The target was the septum site-determining protein MinC from Holdemania, possibly a single domain of it.

Target sequence: MGTVKIIGQNSGLTIRMDCRQWQDQAVELEAKLRLLKTRDGHPAEVFFDSDPGAERLKQLFEILQATGCVCRGLYIQKKPEVPGNLTVIREPLRAGEPIQLEGAAVLLHDVRQPIQIEMRGSGPLIVLGTVAGQIRLLDPACQLIAMGLDHARVKISDSDWQNLTNFAKVCVYYENQRCMSLSLKEEEVWQG

Starting design, a 90-residue minibinder: NDYYSPSQEEIEMLKNGKSLGEVYKYRQEKYIKMGSIARHFGTVDQLLFLISQIEESDEYSEKDRNIIVSGIKDFRAELKKIVEKSEDDN

A model of the two together, with the target as the first chain:
Amino acid sequence: MGTVKIIGQNSGLTIRMDCRQWQDQAVELEAKLRLLKTRDGHPAEVFFDSDPGAERLKQLFEILQATGCVCRGLYIQKKPEVPGNLTVIREPLRAGEPIQLEGAAVLLHDVRQPIQIEMRGSGPLIVLGTVAGQIRLLDPACQLIAMGLDHARVKISDSDWQNLTNFAKVCVYYENQRCMSLSLKEEEVWQG
Amino acid sequence: NDYYSPSQEEIEMLKNGKSLGEVYKYRQEKYIKMGSIARHFGTVDQLLFLISQIEESDEYSEKDRNIIVSGIKDFRAELKKIVEKSEDDN
């Protein structure tokens, strides 16, 4: 199903194009943008699942111009591999057998010791809390995003288990057979 | 910050007769080849996709939806700032 996706955010529109169904999506995009247009110069970012090529980009710019949108960015990025399988666990986690997840997941509570989570698929695994238990991500494309890490044991794909502590919000990802930790600190971006 | 802020290479491409579409293609391909930046743009987009799924779903109470969406938006905003800072360093 190649329906074009348009999402309104505070920063403007986000448009996702499926290059395998370009002609149908270009027609649909123009129709949808004409229905949404309320202000001239509305900013838009466009994401493609593969390189559209110069002629398709020209067509895209013509559509954006005709509908009053201003392109703020063009990106090639694969659509997430998760086939719409999103698991949201709203209840506090309990110790027991390892929690098995697949696809993408959002956990609303801390992952405390001795909780164990094993995740298949490309993720991400999002924890709206602190991680202190065990996290095993089987796919090297899967990332852990959390409010903090408190001696969390993390393994991604073929990495070693690593003990990670980070009091800031964090993105943990796989690179060169290691778990890498990227601190999402407001301080580093505030003053330019 | 206007719609176009061409680099020195992109200006030279335009002076040498490249079309605007060709310059955009060059810019996009350059960003794809920037490994870490491309990875983090991927994550920023995944988070936006998840926000959209949750906002469009009937399965959540207003309270739960607000908690989840607010948290993911916060992660996305912080990661996007880091990506933009990395571009300044190049």

All structures and binding outcomes here were computed, and none was measured.

## Variant 1: L50F

The call for L50F was that predicted binding went up. On helix 2, the binder's Leu50 had rested against target Pro124, whereas phenylalanine also reached Leu86 and Ala104, probably covering this nonpolar patch more fully. The pose shifted, bringing binder Tyr3 against target Phe47 and adding hydrogen bonds from binder Arg39 and His40 to the target's Tyr174 backbone and Gln143, respectively. This variant became the incumbent, the design on which further mutations were made.

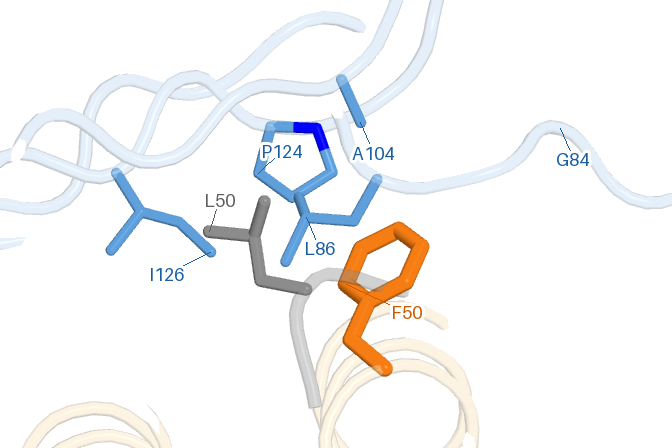
L50F, with the old side chain in gray, the new in orange, and target residues including Leu86, Ala104 and Pro124 in blue. Each close-up shows one of several predicted models, with close polar atoms joined by dashes; the text follows the consensus of the predictions, so the two can differ.

## Variant 2: F50V

For F50V, the computed verdict was detrimental. Valine kept target Leu86 and found Ile126, but gave up Ala104 and Pro124. The binder moved again, and its Tyr3 left target Phe47 and Tyr75. A short, branched side chain seemed unable to span the patch as the ring had, so Phe50 stayed.

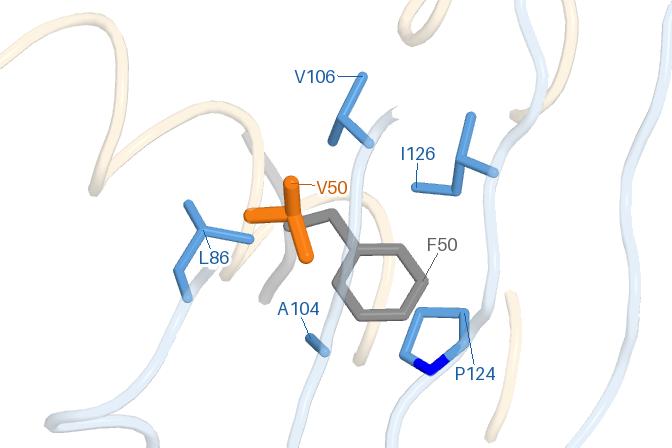
F50V beside target Leu86, Ala104, Pro124 and Ile126.

## Variant 3: F75W

With F75W, the binder was predicted to bind far less readily. Its Phe75, on helix 3, had nestled among target Ile126, Leu128, Ile145, Ala146, Met147 and Lys169. The tryptophan variant could not be placed reliably and was dropped. The likely reading was that this largely hydrophobic pocket had no room for an indole.

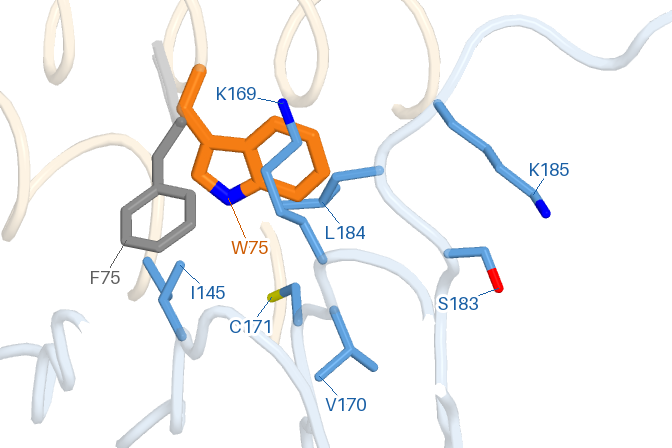
F75W laid onto the incumbent's pose, near target Ile145, Lys169, Cys171 and Leu184.

## Variant 4: H40Y, F75Y and L79E

For H40Y, F75Y and L79E together, predicted binding was sharply down, and no trustworthy pose emerged. In the incumbent, His40 hydrogen-bonded to target Gln143 and lay against Tyr173 and Leu182, while binder Leu79 met target Leu184. Crowding at position 40, a hydroxyl buried at 75 or a charge at 79 could each have been costly, but their effects could not be separated. None was kept.

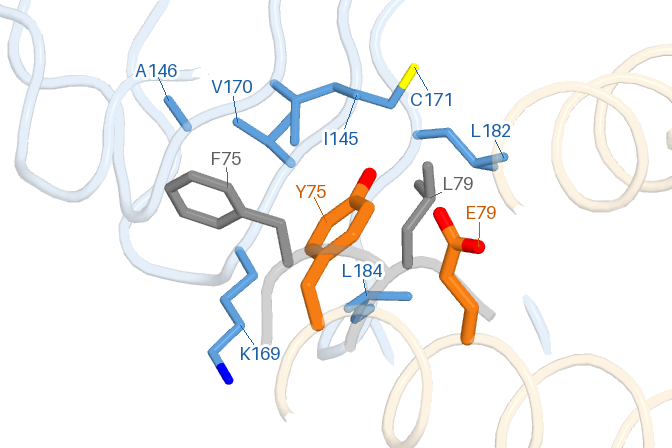
F75Y and L79E among target Ile145, Ala146, Lys169 and Leu184.

## Variant 5: L20Y

The computed verdict on L20Y was beneficial. Binder Leu20 had touched target Phe48, Pro52, Leu57 and Ile76. Tyrosine retained Leu57, reached Pro80 and hydrogen-bonded to Asp51, so a ring with a polar tip may have suited this mixed surface. Binder Ile11 also settled against target Cys71, Gly73 and Leu74, although binder Leu47 and Phe49 lost some packing. The new incumbent carried L20Y and L50F.

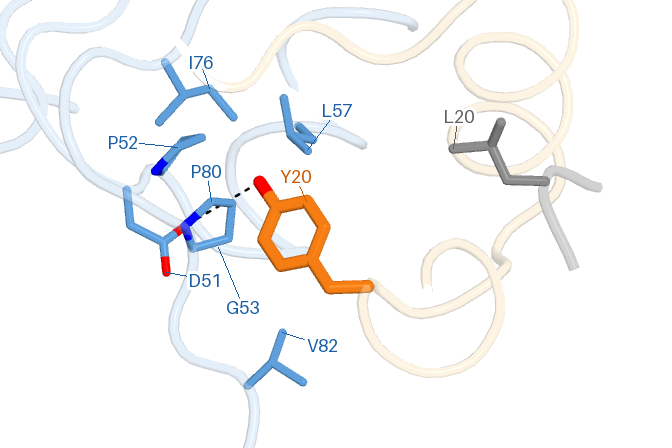
L20Y with target Asp51, Leu57, Ile76 and Pro80.

## Variant 6: S36R

Carrying S36R, the binder was expected to engage the target less readily. Its Ser36 had leaned on target Tyr173 and hydrogen-bonded to Glu175. Arginine made a salt bridge to Glu175 but lost Tyr173, and in the shifted pose binder Tyr3 left target Phe47, Tyr75 and Gln77. The charge pair apparently did not repay that rearrangement, and serine stayed.

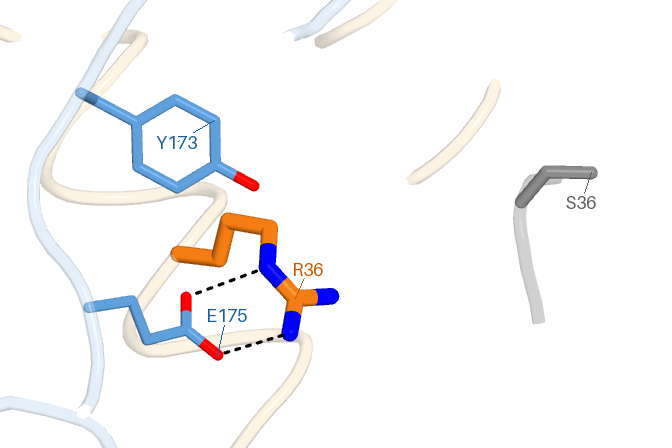
S36R next to target Tyr173 and Glu175.

## Variant 7: F50L

The call for the reversion F50L was that modelled binding fell. This time leucine reached target Leu86, Ala104 and Pro124, as phenylalanine did, and Pro83 besides, so the local contacts did not explain the loss. Farther off, binder Ile11 came away from target Phe61, Cys71 and Leu74. Phenylalanine, now preferred over leucine in two backgrounds, was retained.

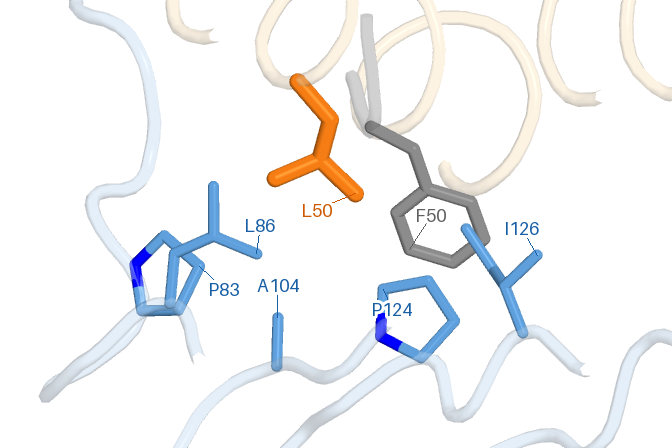
F50L against target Pro83, Leu86, Ala104 and Pro124.

## Variant 8: R39S, L48F and Q53R

R39S, L48F and Q53R were jointly predicted to be detrimental. Binder Arg39 had hydrogen-bonded to the target backbone at Pro140 and Tyr174, whereas serine only grazed Gln143. Binder Phe48 met target Lys79 just as leucine had. At binder position 53, arginine moved the hydrogen bonds from the backbone of target Asn85 and Leu86 to that of Val82 and Gly84. Losing the reach of Arg39 was a plausible cause, though never isolated, and the incumbent stood.

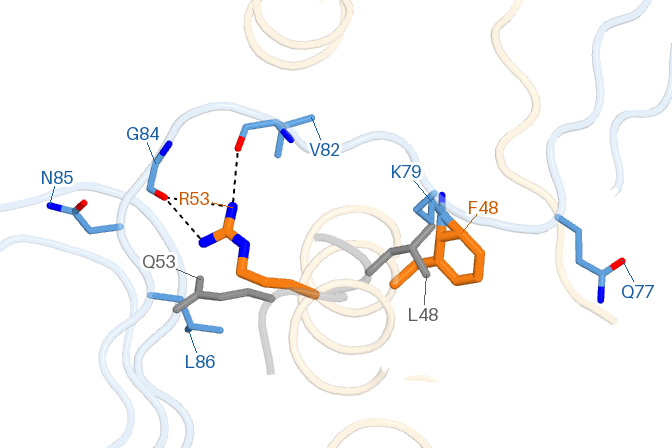
Q53R and L48F near target Lys79, Val82, Gly84, Asn85 and Leu86.

## Variant 9: E78L

With E78L, the binder was predicted to bind much as before. Its Glu78 already lay against target Leu184, and leucine kept that contact while adding Glu186. The site seemed to need no carboxylate and to gain little from extra packing. The mutation was not adopted on this result.

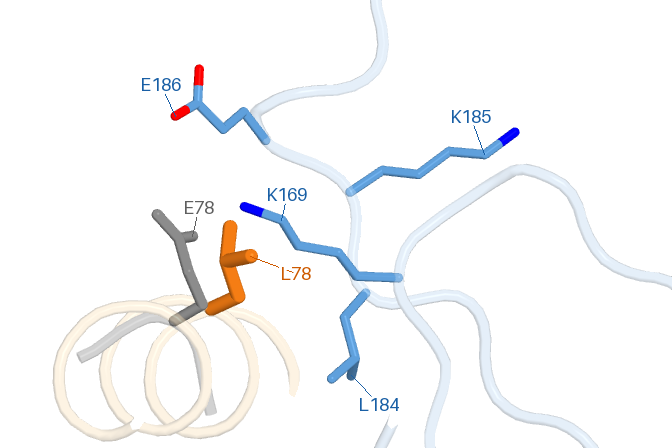
E78L alongside target Lys169, Leu184, Lys185 and Glu186.

## Variant 10: I37T

For I37T, predicted binding was flat. Neither isoleucine nor threonine at binder position 37 made lasting contact with the target, which probably explained the indifference. Elsewhere, binder Leu47 gained packing against target Ile145 while binder Thr43 lost it against Gln143. The incumbent was unchanged.

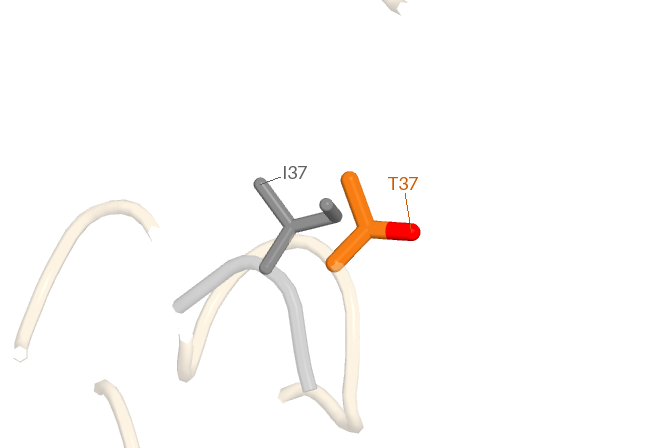
I37T, with no target residue near enough to draw.

## Variant 11: S36N, R39Y and I82R

The computed verdict on S36N, R39Y and I82R was unfavorable. Binder Asn36 merely brushed target Tyr174 and Glu175, without serine's hydrogen bond. Binder Tyr39 exchanged arginine's bonds to the target backbone for packing against Ala141, Gln143 and Tyr173. Binder Arg82 lost isoleucine's contact with target Leu184 but bonded to the backbone of Ser183 and Lys185. The pose also moved, so no single mutation could be blamed, and all were discarded.

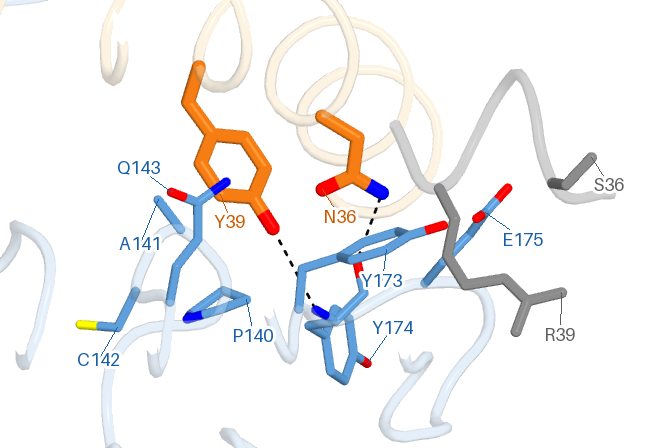
R39Y and S36N facing target Ala141, Gln143, Tyr173 and Glu175.

## Variant 12: F49L, D74P and E78D

Given F49L, D74P and E78D, the binder was expected to bind far less readily, and its placement became uncertain. Its Phe49 had contacted target Lys79 and Val82, its Asp74 had formed a salt bridge with Lys169, and its Glu78 had touched Leu184. Proline was the natural suspect, since it would remove that bridge and could distort helix 3, but it was not tested alone. The set was rejected.

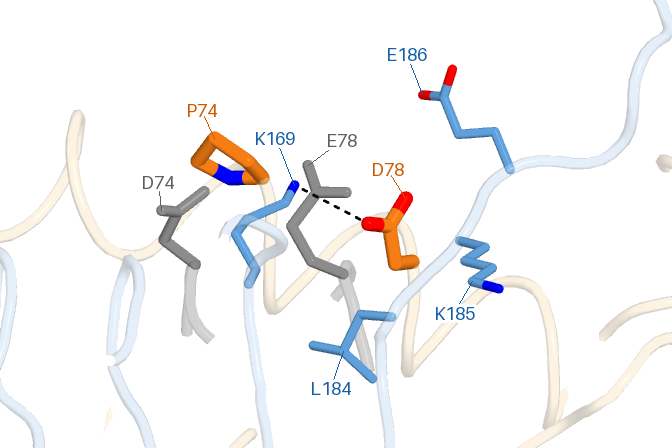
E78D and D74P near target Lys169, Leu184, Lys185 and Glu186.

## Variant 13: S36V

The call for S36V was a drop in predicted binding. Valine preserved the contact with target Tyr173 but had no hydroxyl to offer Glu175, and binder Ile11, Tyr20 and Leu48 each lost some packing. Serine stayed. Of the residues tried here, it alone both touched Tyr173 and bonded to Glu175, which may have been its advantage.

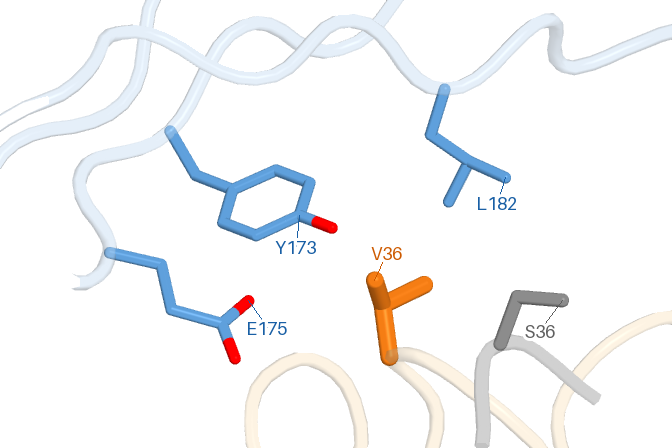
S36V beside target Tyr173, Glu175 and Leu182.

## Variant 14: Q28R, F41E and E78L

Together, Q28R, F41E and E78L were computed to be beneficial. Binder Gln28 had made no stable contact, whereas arginine lay against target Phe61, despite the like charge of nearby Lys58. Binder position 41 stayed off the interface, and Leu78 extended glutamate's contact with target Leu184 to Lys185 and Glu186. Because E78L alone had been neutral, the gain probably involved one or both of the other mutations. All three entered the incumbent.

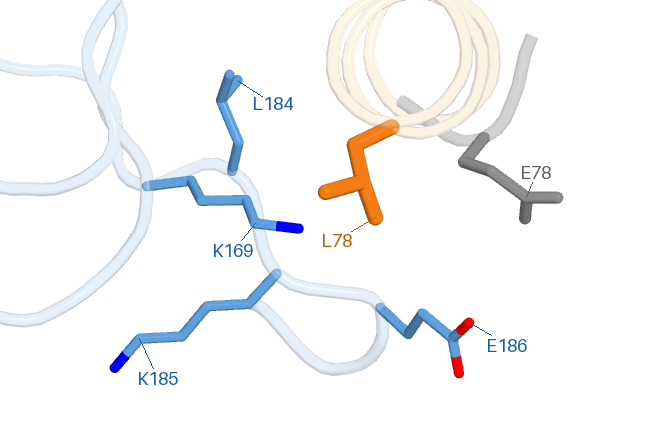
E78L with target Lys169, Leu184, Lys185 and Glu186.

## Variant 15: G42M

With G42M, the modelled binder bound about as before. Like glycine, methionine at binder position 42 found no persistent partner on the target. Methionine generally suits a helix better, but any such benefit did not show, and glycine was kept.

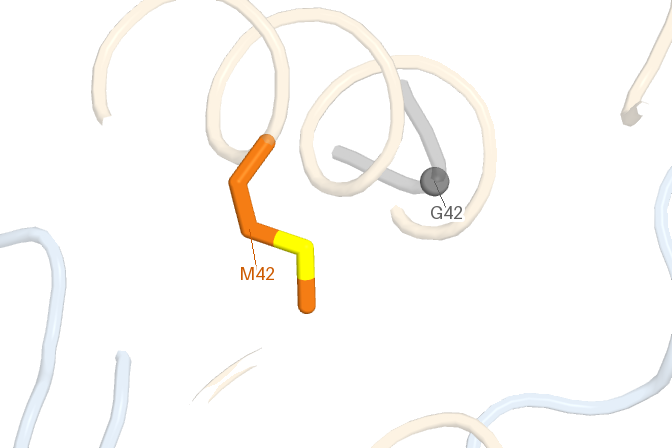
G42M, with no target residue within drawing distance.

## Variant 16: D2E

For D2E, predicted binding stayed level. Binder Asp2 had shared a backbone-to-backbone hydrogen bond with target Lys78. Glutamate held no regular contact, and binder Tyr3 slipped off target Ile76. These particular contacts near the binder's terminus seemed to count for little, and the incumbent remained.

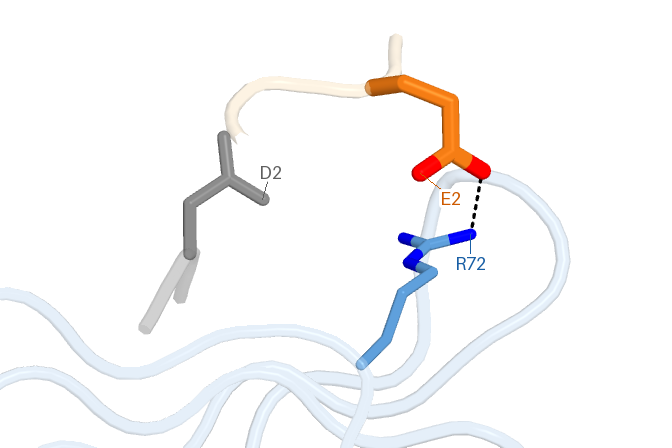
D2E shown with target Arg72.

## Variant 17: S5T, Y31L and I72W

The computed verdict on S5T, Y31L and I72W was strongly detrimental, with no dependable pose. Binder Ser5 had only skimmed target Tyr75, but Tyr31 had rested on target Leu57 and Leu74, and binder Ile72 on target Ile126. Removing the ring at 31 or forcing an indole in at 72 might have spoiled that packing. None was carried forward.

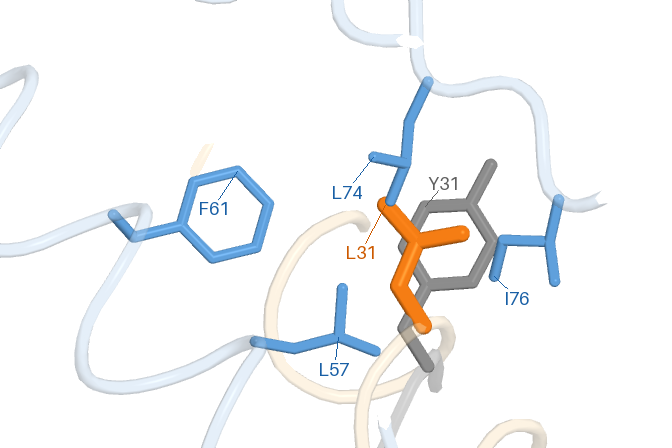
Y31L laid onto the incumbent's pose, near target Leu57, Phe61, Leu74 and Ile76.

## Variant 18: I32Y, E59R and I72P

With I32Y, E59R and I72P, the binder was predicted to bind much less readily and could not be positioned with confidence. Its Ile32 had touched target Ala54, its Glu59 had paired with Arg90, and its Ile72 had met Ile126. Added bulk, a reversed charge and a proline within helix 3 were all plausible causes. The incumbent held.

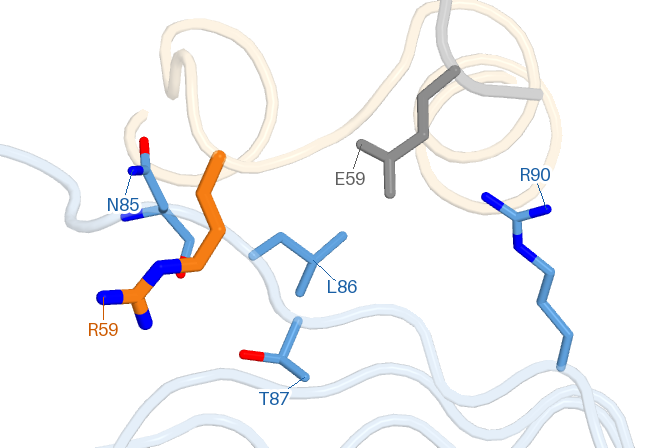
E59R laid onto the incumbent's pose, near target Asn85, Leu86, Thr87 and Arg90.

## The final design and what the target favored

The best design was variant 14, carrying L20Y, Q28R, F41E, L50F and E78L. It was predicted to bind far better than the start, through a confidently modelled interface.

Final sequence: NDYYSPSQEEIEMLKNGKSYGEVYKYRREKYIKMGSIARHEGTVDQLLFFISQIEESDEYSEKDRNIIVSGIKDFRALLKKIVEKSEDDN

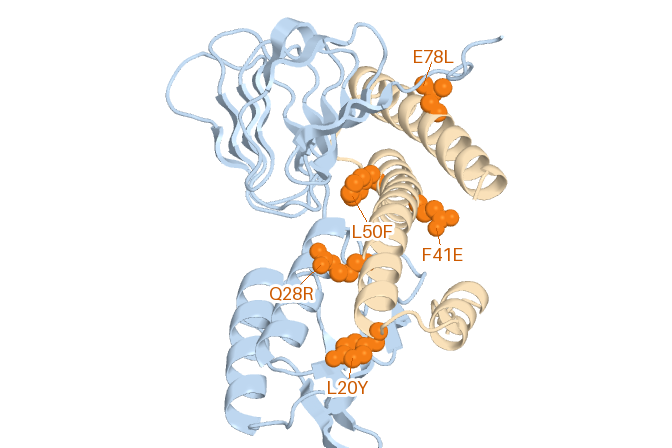
The final complex, with the target in pale blue, the binder in pale orange and the side chains changed from the start as orange spheres.

The predictions favored closely fitted hydrophobic side chains. Binder Phe50 covered target Leu86, Ala104 and Pro124 and outperformed leucine and valine, while binder Phe75 suited the pocket around target Ile126, Ile145 and Met147 far better than tryptophan. The binder's Ile68, Ile72 and Ile82 extended that nonpolar face, and its Tyr24, Arg28 and Tyr31 covered a separate patch around target Leu57, Phe61 and Leu74.

Around this packing, the favored design kept acidic Glu59 and Asp74 opposite target Arg90 and Lys169, along with hydrogen bonds from its His40 and Thr43 to target Gln143 and from its Gln53 to the backbone of target Leu86. Single mutations also supported tyrosine at binder position 20 and serine at 36, although neither was among the final model's steady contacts.

Binder positions 2, 37, 42 and 78 tolerated the single changes tried, without predicted gain. The predictions argued against shrinking Phe50, enlarging Phe75 or replacing Ser36. On the weaker evidence of combined mutations, they also discouraged replacing Arg39, reversing the charge at 59, adding bulk at 72 and putting proline into helix 3.